Engineer: The target is an IS3/IS911 family transposase from Treponema, possibly just one domain of it. The site is a mostly helical surface with adjoining loops, and the binder is a nanobody.

Target sequence: MGRKRKDFSDKFKLEVAKEALKKRAKEAEVAAKYSIAPSTLSEWMEQFLEGKLETDEQKALREENERLRAKQDEMLASLGKKQLEVDLLKKKLHLD

Starting nanobody: EVQLVESGGGLVQAGGSLRLSCVASGIIFDDHFLAWYRQPPGNERDWVATIVGDDTYYADSVKGRFTVSRDNAKNTLYLQMNSLEPEDTATYYCWDYDNQIWGQGTLVTVSS

Predicted starting complex, target first:
């Protein structure tokens, strides 16, 4: 048995932790289902609850959403500035 | 579209109580993982409590003092905070894991 056989992916940890947290069934039943030590499953559940367990895909999506929100805020500020410029031009040209 | 709006924060004396609400629009909570986090001034965001289905989970620092709950008919997540202490001072955020969205937060200040 190679050492990497015990290297669980973040996606697997996340899905198993979610299953254990969702059901009224005790976490020991989930640990037995996946042949995982109960202390290991408890650690994954704690990591999930604390927000310390996410996939690379989830991290990338969260970061992209933050970028998109920042861009939207910049666009709204720019529109506000342009609207002010239009209002000032209308007043200067006596257009209302 | 999808929004979470927290309310109920404010200034309270140590030993007091507050109830926070988080109302969702554009989604139905159903069996989502719903959580409260808090960010103390100048510090990192910390997990407070999670509810999924009928199960609730709490950080050790709030166990026995805070209660998370939800009302599906009102599409609202709650946090009842009792026996408040100055170290509970923070901005409290609602989190829907399944949709990966945060609310804007509500400030709780606990005076000594």
């Amino acid at each position: 048995m190679g050492r990497k056989r015990k290297d669980f992916s973040d996606k697997f940890k996340l899905e198993v932790a979610k299953e254990a947290l969702k059901k009224r069934a005790k976490e020991a039943e989930v640990a037995a289902k996946y042949s995982i030590a109960p202390s290991t499953l408890s650690e994954w559940m704690e990591q999930f609850l604390e927000g310390k367990l996410e996939t690379d895909e989830q991290k990338a999506l969260r970061e992209e959403n933050e970028r998109l929100r920042a861009k939207q805020d910049e666009m709204l500020a720019s529109l506000g500035k342009k609207q002010l410029e239009v209002d000032l031009l209308k007043k200067k040209l006596h257009l209302d | 579209e999808v929004q979470l709006v927290e309310s109920g924060g404010g200034l309270v004396q140590a030993g007091g109580s507050l109830r926070l609400s988080c109302v969702a629009s554009g989604i139905i909570f159903d069996d989502h993982f719903l959580a409260w986090y808090r960010q103390p001034p100048g510090n990192e965001r910390d997990w407070v409590a999670t509810i999924v289905g009928d199960d609730t989970y709490y950080a050790d620092s709030v166990k026995g003092r805070f209660t998370v709950s939800r009302d599906n008919a009102k599409n609202t997540l709650y946090l009842q905070m009792n026996s408040l202490e100055p170290e509970d001072t923070a901005t409290y955020y609602c989190w829907d894991y399944d949709n990966q969205i945060w609310g804007q937060g509500t400030l709780v200040t606990v005076s000594s």

Where do they meet?

Analyst: All structures and binding outcomes here come from prediction, not measurement. Numbering is sequential along each chain, with no antibody scheme. The binder's Phe33 in CDR1, Tyr57 in CDR2 and Tyr97 in CDR3 cover a patch formed by target Lys18, Leu21, Lys22, Phe48 and Leu49. Each round edits the reference, meaning the best binder so far.

Engineer: Would the Phe33→Trp variant bind less well than the reference?

Analyst: Yes, far less well, the model predicts. Phe33 nestles against target Lys18, Leu21, Lys22 and Phe48, whereas tryptophan yields no reliable pose. Its double ring may be too bulky for that space.

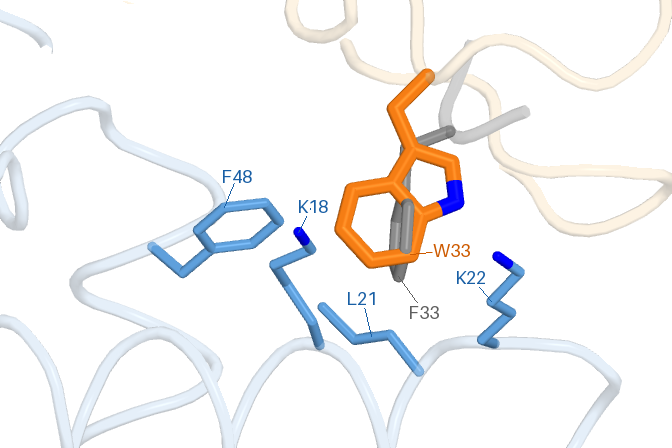
Phe33→Trp beside target Lys18, Leu21, Lys22 and Phe48, with the old side chain gray, the new one orange and target residues blue. In every panel, a dashed line is a polar contact in that particular model; a bond that most other predictions lack is treated as absent in the text.

Engineer: Does Tyr97→Lys improve affinity?

Analyst: No, predicted affinity drops sharply. Tyr97 rests on target Lys18 and Phe48 and hydrogen-bonds to Gln58. Lysine leaves the binder without a dependable placement, perhaps because it brings positive charge near Lys18.

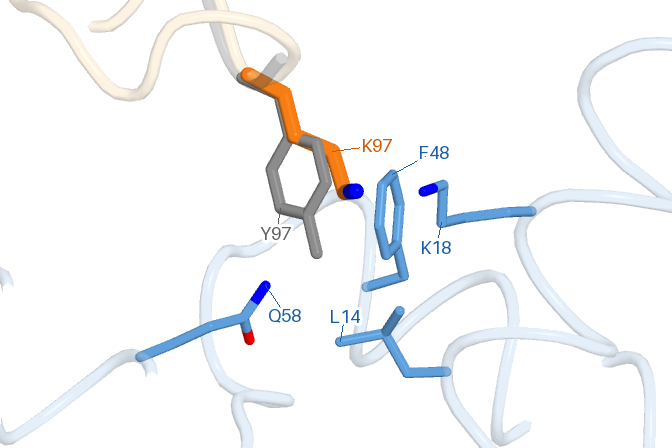
Tyr97→Lys, overlaid on the earlier pose, near target Lys18, Phe48 and Gln58.

Engineer: With Asp31→Val, Phe33→Thr and Tyr97→Phe, would it lose grip?

Analyst: Yes, its modelled grip loosens greatly, and the pose becomes uncertain. The edits remove Asp31's salt bridge to target Lys22, the ring at 33 and the hydroxyl at 97, so blame can't be apportioned.

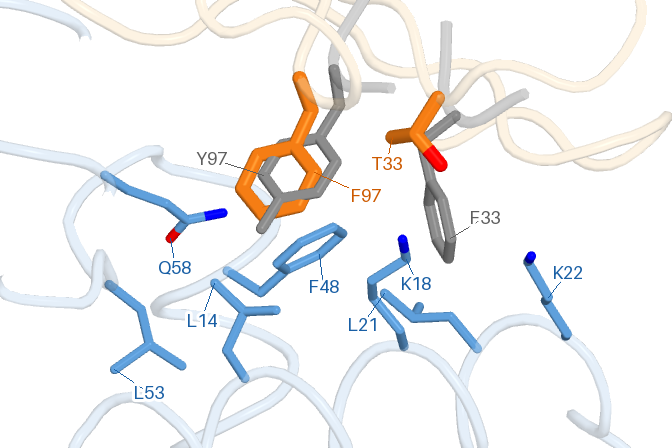
Tyr97→Phe and Phe33→Thr with target Lys18, Leu21, Phe48 and Gln58.

Engineer: Would Asp54→Asn, Tyr57→Ile and Tyr97→Arg together bind less well?

Analyst: Yes, much less well, with no convincing complex predicted. The binder's Asp54 has no lasting contact, but Tyr57 lies against target Leu21 and Leu49 and hydrogen-bonds to Leu21's backbone. Losing both tyrosines is the likelier cause.

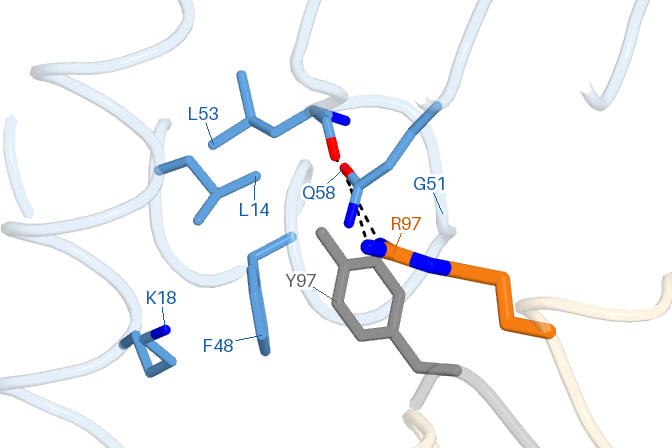
Tyr97→Arg near target Lys18, Phe48 and Gln58.

Engineer: Tell me whether Phe33→Asp improves affinity.

Analyst: No, computed affinity drops. Aspartate forms a salt bridge with target Lys18 and keeps Phe48, but leaves Leu21 and Lys22. The binder's Tyr37 and Tyr97 gain hydrogen bonds to the target backbone, while Asp31's bridge and Tyr97's bond to Gln58 disappear. The charge pair apparently can't replace the ring's nonpolar coverage.

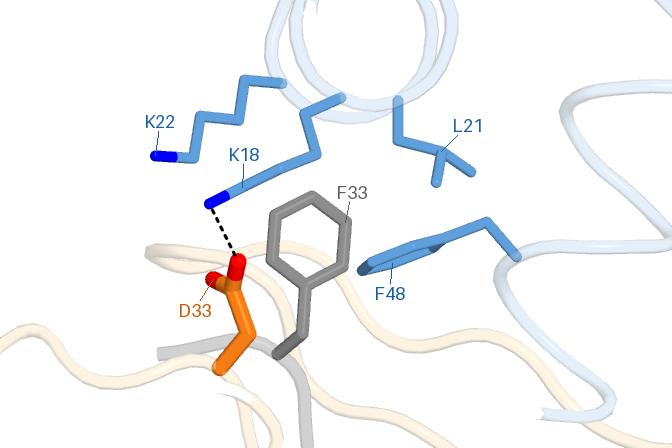
Phe33→Asp among target Lys18, Leu21, Lys22 and Phe48.

Engineer: Would Asp55→Tyr with Tyr57→His loosen its grip?

Analyst: Yes, considerably, and the prediction settles on no pose. Asp55, in CDR2, only grazes the target from Leu21 to Arg24. Tyrosine may crowd that stretch, or the smaller histidine may cover Leu21 and Leu49 poorly.

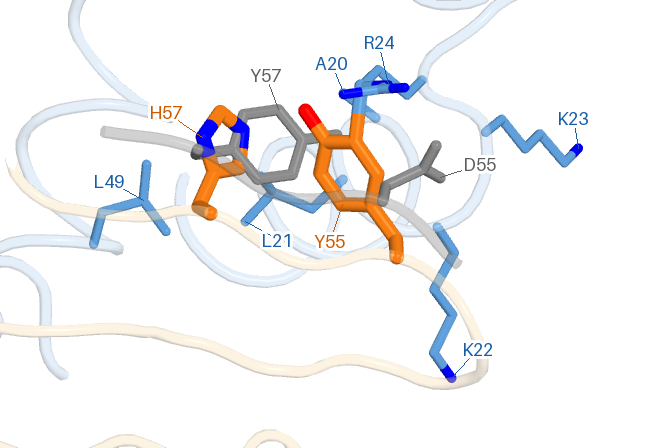
Tyr57→His and Asp55→Tyr near target Leu21, Lys22, Arg24 and Leu49.

Engineer: Would Phe33→Asp, Thr50→Leu and Tyr57→Trp bind less well?

Analyst: Yes, predicted binding is far weaker, with no trustworthy pose. Thr50 and Tyr57 both touch target Leu49, so enlarging both may crowd it. Asp33 alone retains a pose, suggesting the CDR2 edits add to the damage.

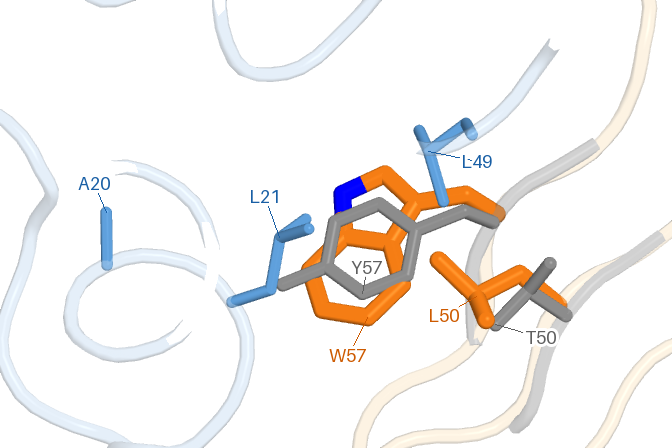
Tyr57→Trp and Thr50→Leu, overlaid on the earlier pose, beside target Leu21 and Leu49.

Engineer: Does Asp55→Gln improve affinity?

Analyst: Yes, predicted affinity improves, and this becomes the reference. Where aspartate merely brushes the target, glutamine settles against Lys22 and Arg24. Its extra methylene probably supplies the reach.

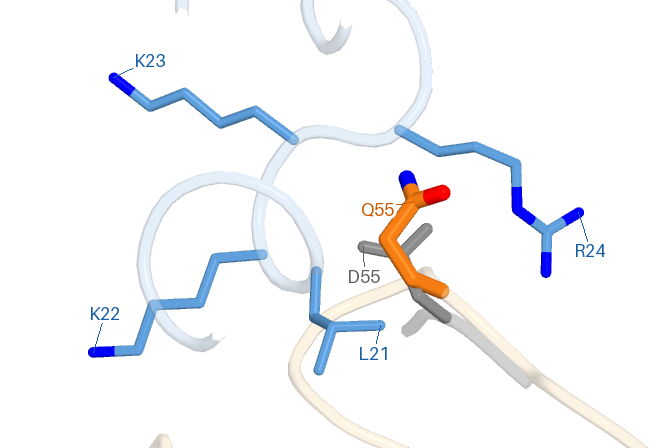
Asp55→Gln alongside target Lys22, Lys23 and Arg24.

Engineer: If the Phe33→Tyr variant were made, would it lose grip?

Analyst: No, its expected grip stays about the same. Tyrosine keeps target Lys18 and Phe48 and hydrogen-bonds to Lys18's backbone. It gives up Leu21 and Lys22, while the binder's Val52 picks up Leu21. The trade looks even, and Phe33 stays.

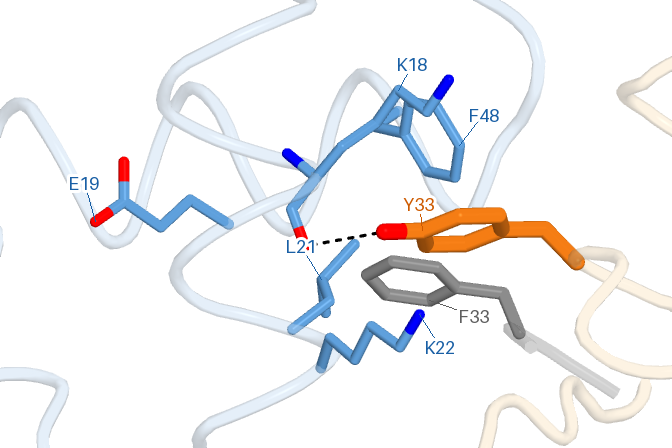
Phe33→Tyr with target Lys18, Leu21, Lys22 and Phe48.

Engineer: Would Asp31→Leu with Val52→Leu bind less well than the reference?

Analyst: Yes, far less well in the model, which can't place it reliably. Both positions meet target Lys22, Asp31 through charge and Val52 through packing. The lost salt bridge or the longer side chain at 52 could be responsible.

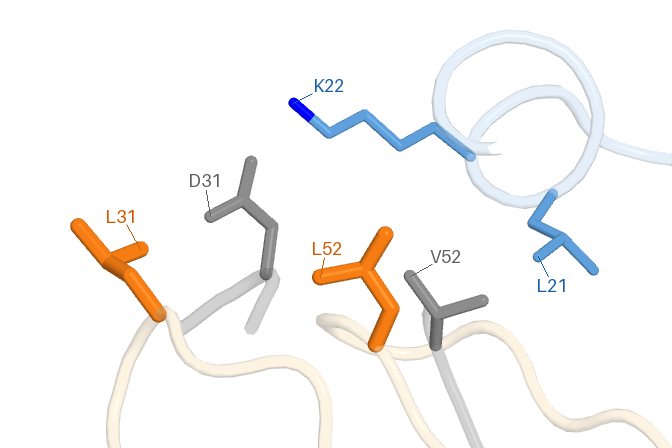
Val52→Leu and Asp31→Leu near target Leu21 and Lys22.

Engineer: Tell me whether Val52→Glu improves affinity.

Analyst: No, computed affinity falls steeply, and no firm pose emerges. An acid near target Lys22 sounds attractive, but valine probably contacts the lysine's hydrocarbon stem, where a carboxylate would be costly to bury.

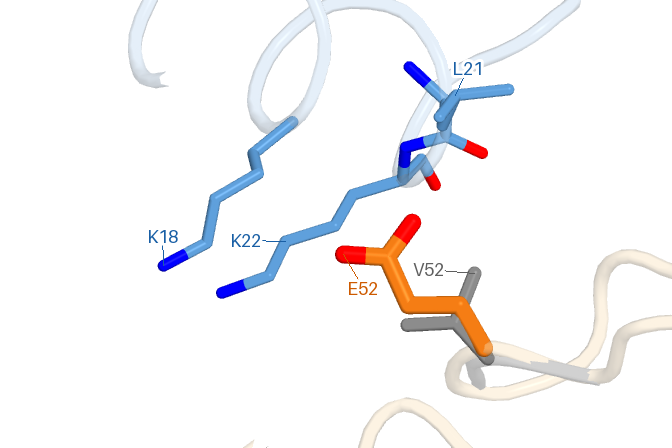
Val52→Glu, overlaid on the earlier pose, near target Lys18, Leu21 and Lys22.

Engineer: Would Gln55→Glu with Gln100→Tyr lose grip?

Analyst: No, its predicted grip tightens, making it the reference. Glu55 trades target Lys22 for Lys23, keeps Arg24 and hydrogen-bonds to its backbone. In CDR3, Gln100 has no regular partner, but tyrosine hydrogen-bonds to target Glu54 and lies against Gln58, Leu61 and Arg62. The binder's Tyr97 leaves Lys18 and bonds to the backbone of Phe48 and Leu49, while its Trp102 reaches Asn65. Either edit could drive the gain.

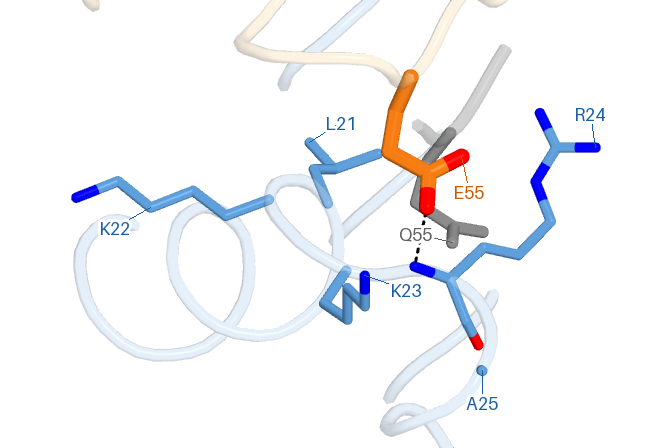
Gln55→Glu beside target Lys22, Lys23 and Arg24.

Engineer: Would Phe33→Leu with Thr56→Trp bind less well?

Analyst: Yes, less well by prediction. Leucine keeps target Lys18 and Phe48 but loses Lys22 and cedes Leu21 to the binder's Val52. Trp56 lacks Thr56's backbone hydrogen bond to target Arg24, and the binder's Trp102 leaves Asn65 and Arg69. The interface seems to thin in several places.

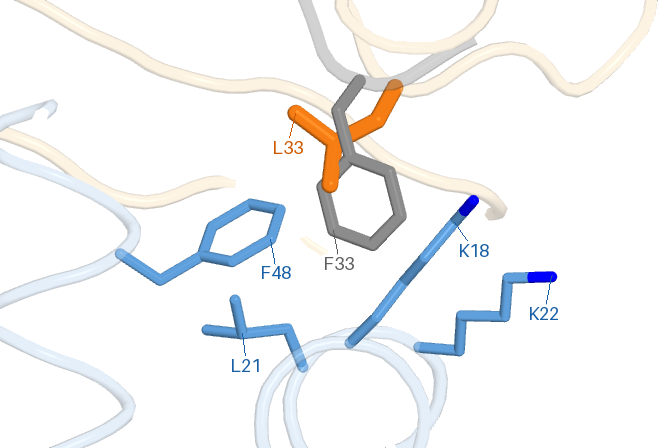
Phe33→Leu among target Lys18, Leu21, Lys22 and Phe48.

Engineer: Does Phe33→Ser with Glu55→Asp improve affinity?

Analyst: No, modelled affinity drops heavily, leaving the pose unresolved. Serine offers little surface to the target's Leu21 and Phe48, and aspartate may fall short of Arg24 despite keeping the charge.

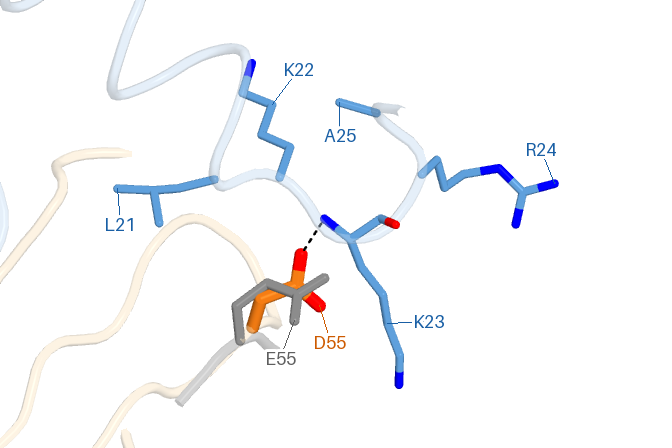
Glu55→Asp near target Lys23, Arg24 and Ala25.

Engineer: With Phe33→Ser, Tyr57→Glu and Tyr97→Ser, would it lose grip?

Analyst: Yes, its expected grip is far looser, with no credible pose. Three rings covering target Leu21, Phe48 and Leu49 become polar groups, presumably a poor match for that greasy patch.

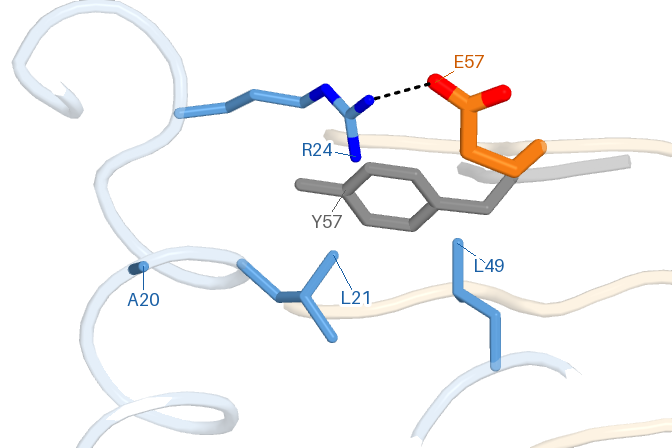
Tyr57→Glu beside target Leu21, Arg24 and Leu49.

Engineer: Would Tyr57→Leu with Tyr97→Arg bind less well?

Analyst: Yes, much less well, and the predicted placement is unreliable. Both tyrosines combine packing with hydrogen bonds to the target backbone. Leucine's side chain can't make such a bond, and arginine brings charge toward target Phe48. Either could matter.

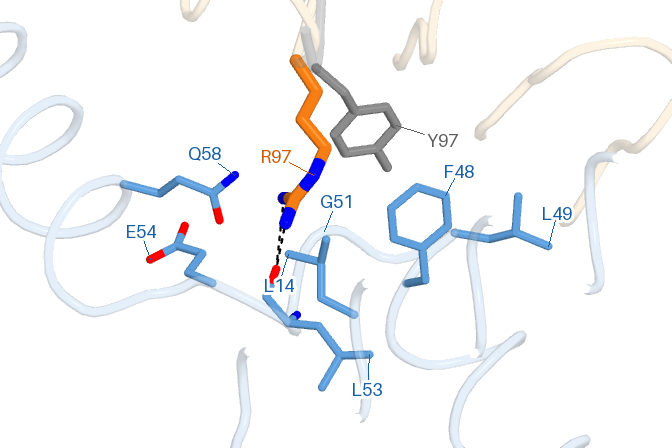
Tyr97→Arg near target Phe48, Leu49 and Gln58.

Engineer: Tell me whether Asp31→Trp, Tyr97→Met and Asn99→Tyr improve affinity.

Analyst: Yes, computed affinity improves, and all three enter the reference. Asp31 has no stable contact by now, and Trp31 just skims target Lys22. Met97 gives up the backbone bonds and only brushes Phe48 and Gln58. Position 99 has no steady partner before or after, and the binder's Tyr100 loses Leu61. These contacts don't explain the gain.

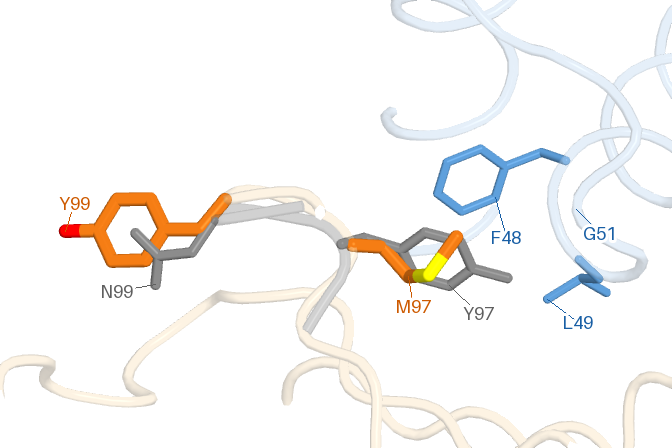
Tyr97→Met and Asn99→Tyr with target Phe48, Leu49 and Gly51.

Engineer: Would Thr50→Ser, Asp98→Ser and Tyr100→Ala loosen its grip?

Analyst: Yes, severely, and the model finds no secure pose. The edits trim the contact with target Leu49, remove Asp98's salt bridge to Lys18 and strip the ring from Glu54, Gln58 and Arg62. Their separate costs are unknown.

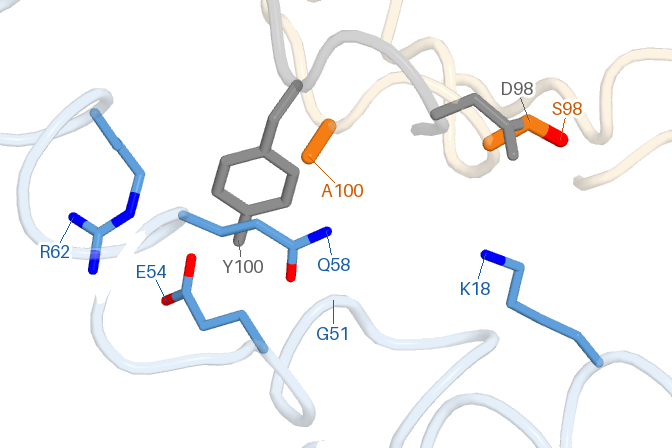
Tyr100→Ala and Asp98→Ser near target Lys18, Glu54, Gln58 and Arg62.

Engineer: Would Val52→Glu with Tyr57→Trp bind less well than the reference?

Analyst: Yes, far less well, as predicted from this complex. Glu52 still touches target Lys22 but forms no salt bridge. Trp57 keeps Leu21 and Leu49, yet loses Arg24 and the backbone bond to Leu21. The binder's Glu55 also loses Lys23 and its bond to Arg24, suggesting that CDR2 fits the target loop less closely.

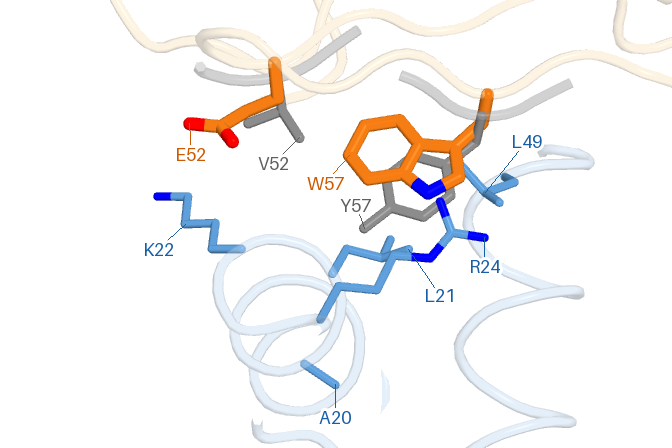
Tyr57→Trp and Val52→Glu with target Leu21, Lys22, Arg24 and Leu49.

Engineer: Which design comes out best overall?

Analyst: The one carrying Asp31→Trp, Asp55→Glu, Tyr97→Met, Asn99→Tyr and Gln100→Tyr. It is predicted to bind far better than the start, with a confidently modelled interface.

Final nanobody: EVQLVESGGGLVQAGGSLRLSCVASGIIFDWHFLAWYRQPPGNERDWVATIVGDETYYADSVKGRFTVSRDNAKNTLYLQMNSLEPEDTATYYCWDMDYYIWGQGTLVTVSS

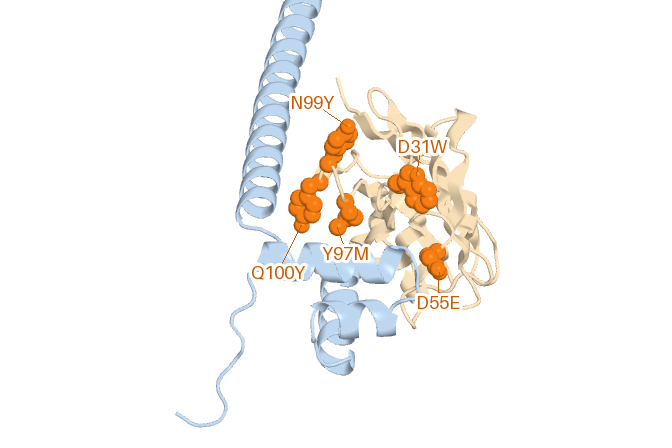
The whole final complex, with the target pale blue, the binder pale orange and side chains that differ from the start as orange spheres.

Engineer: So what does this target want from a binder?

Analyst: The predictions favor a single aromatic ring at binder position 33, phenylalanine or tyrosine, against target Lys18 and Phe48. They favor compact Val52 against Lys22, and Tyr57 across Leu21 and Leu49, though 57 is never edited alone. Position 55 suits glutamine or glutamate, long enough to reach Arg24.

In the best model, the binder's Asp98 pairs with target Lys18, and its Tyr100 spans Glu54, Gln58 and Arg62. The binder's Tyr37, Trp47 and Thr50 gather around target Leu49, while its Trp102 lies along the helix from Arg62 to Arg69. No edit tests these individually.

The predictions disfavor tryptophan or small polar residues at 33, glutamate at 52 and positive charge at 97, where methionine is tolerated alongside other edits. A nearby target lysine is not reason enough to add an acid, especially where that sacrifices nonpolar packing.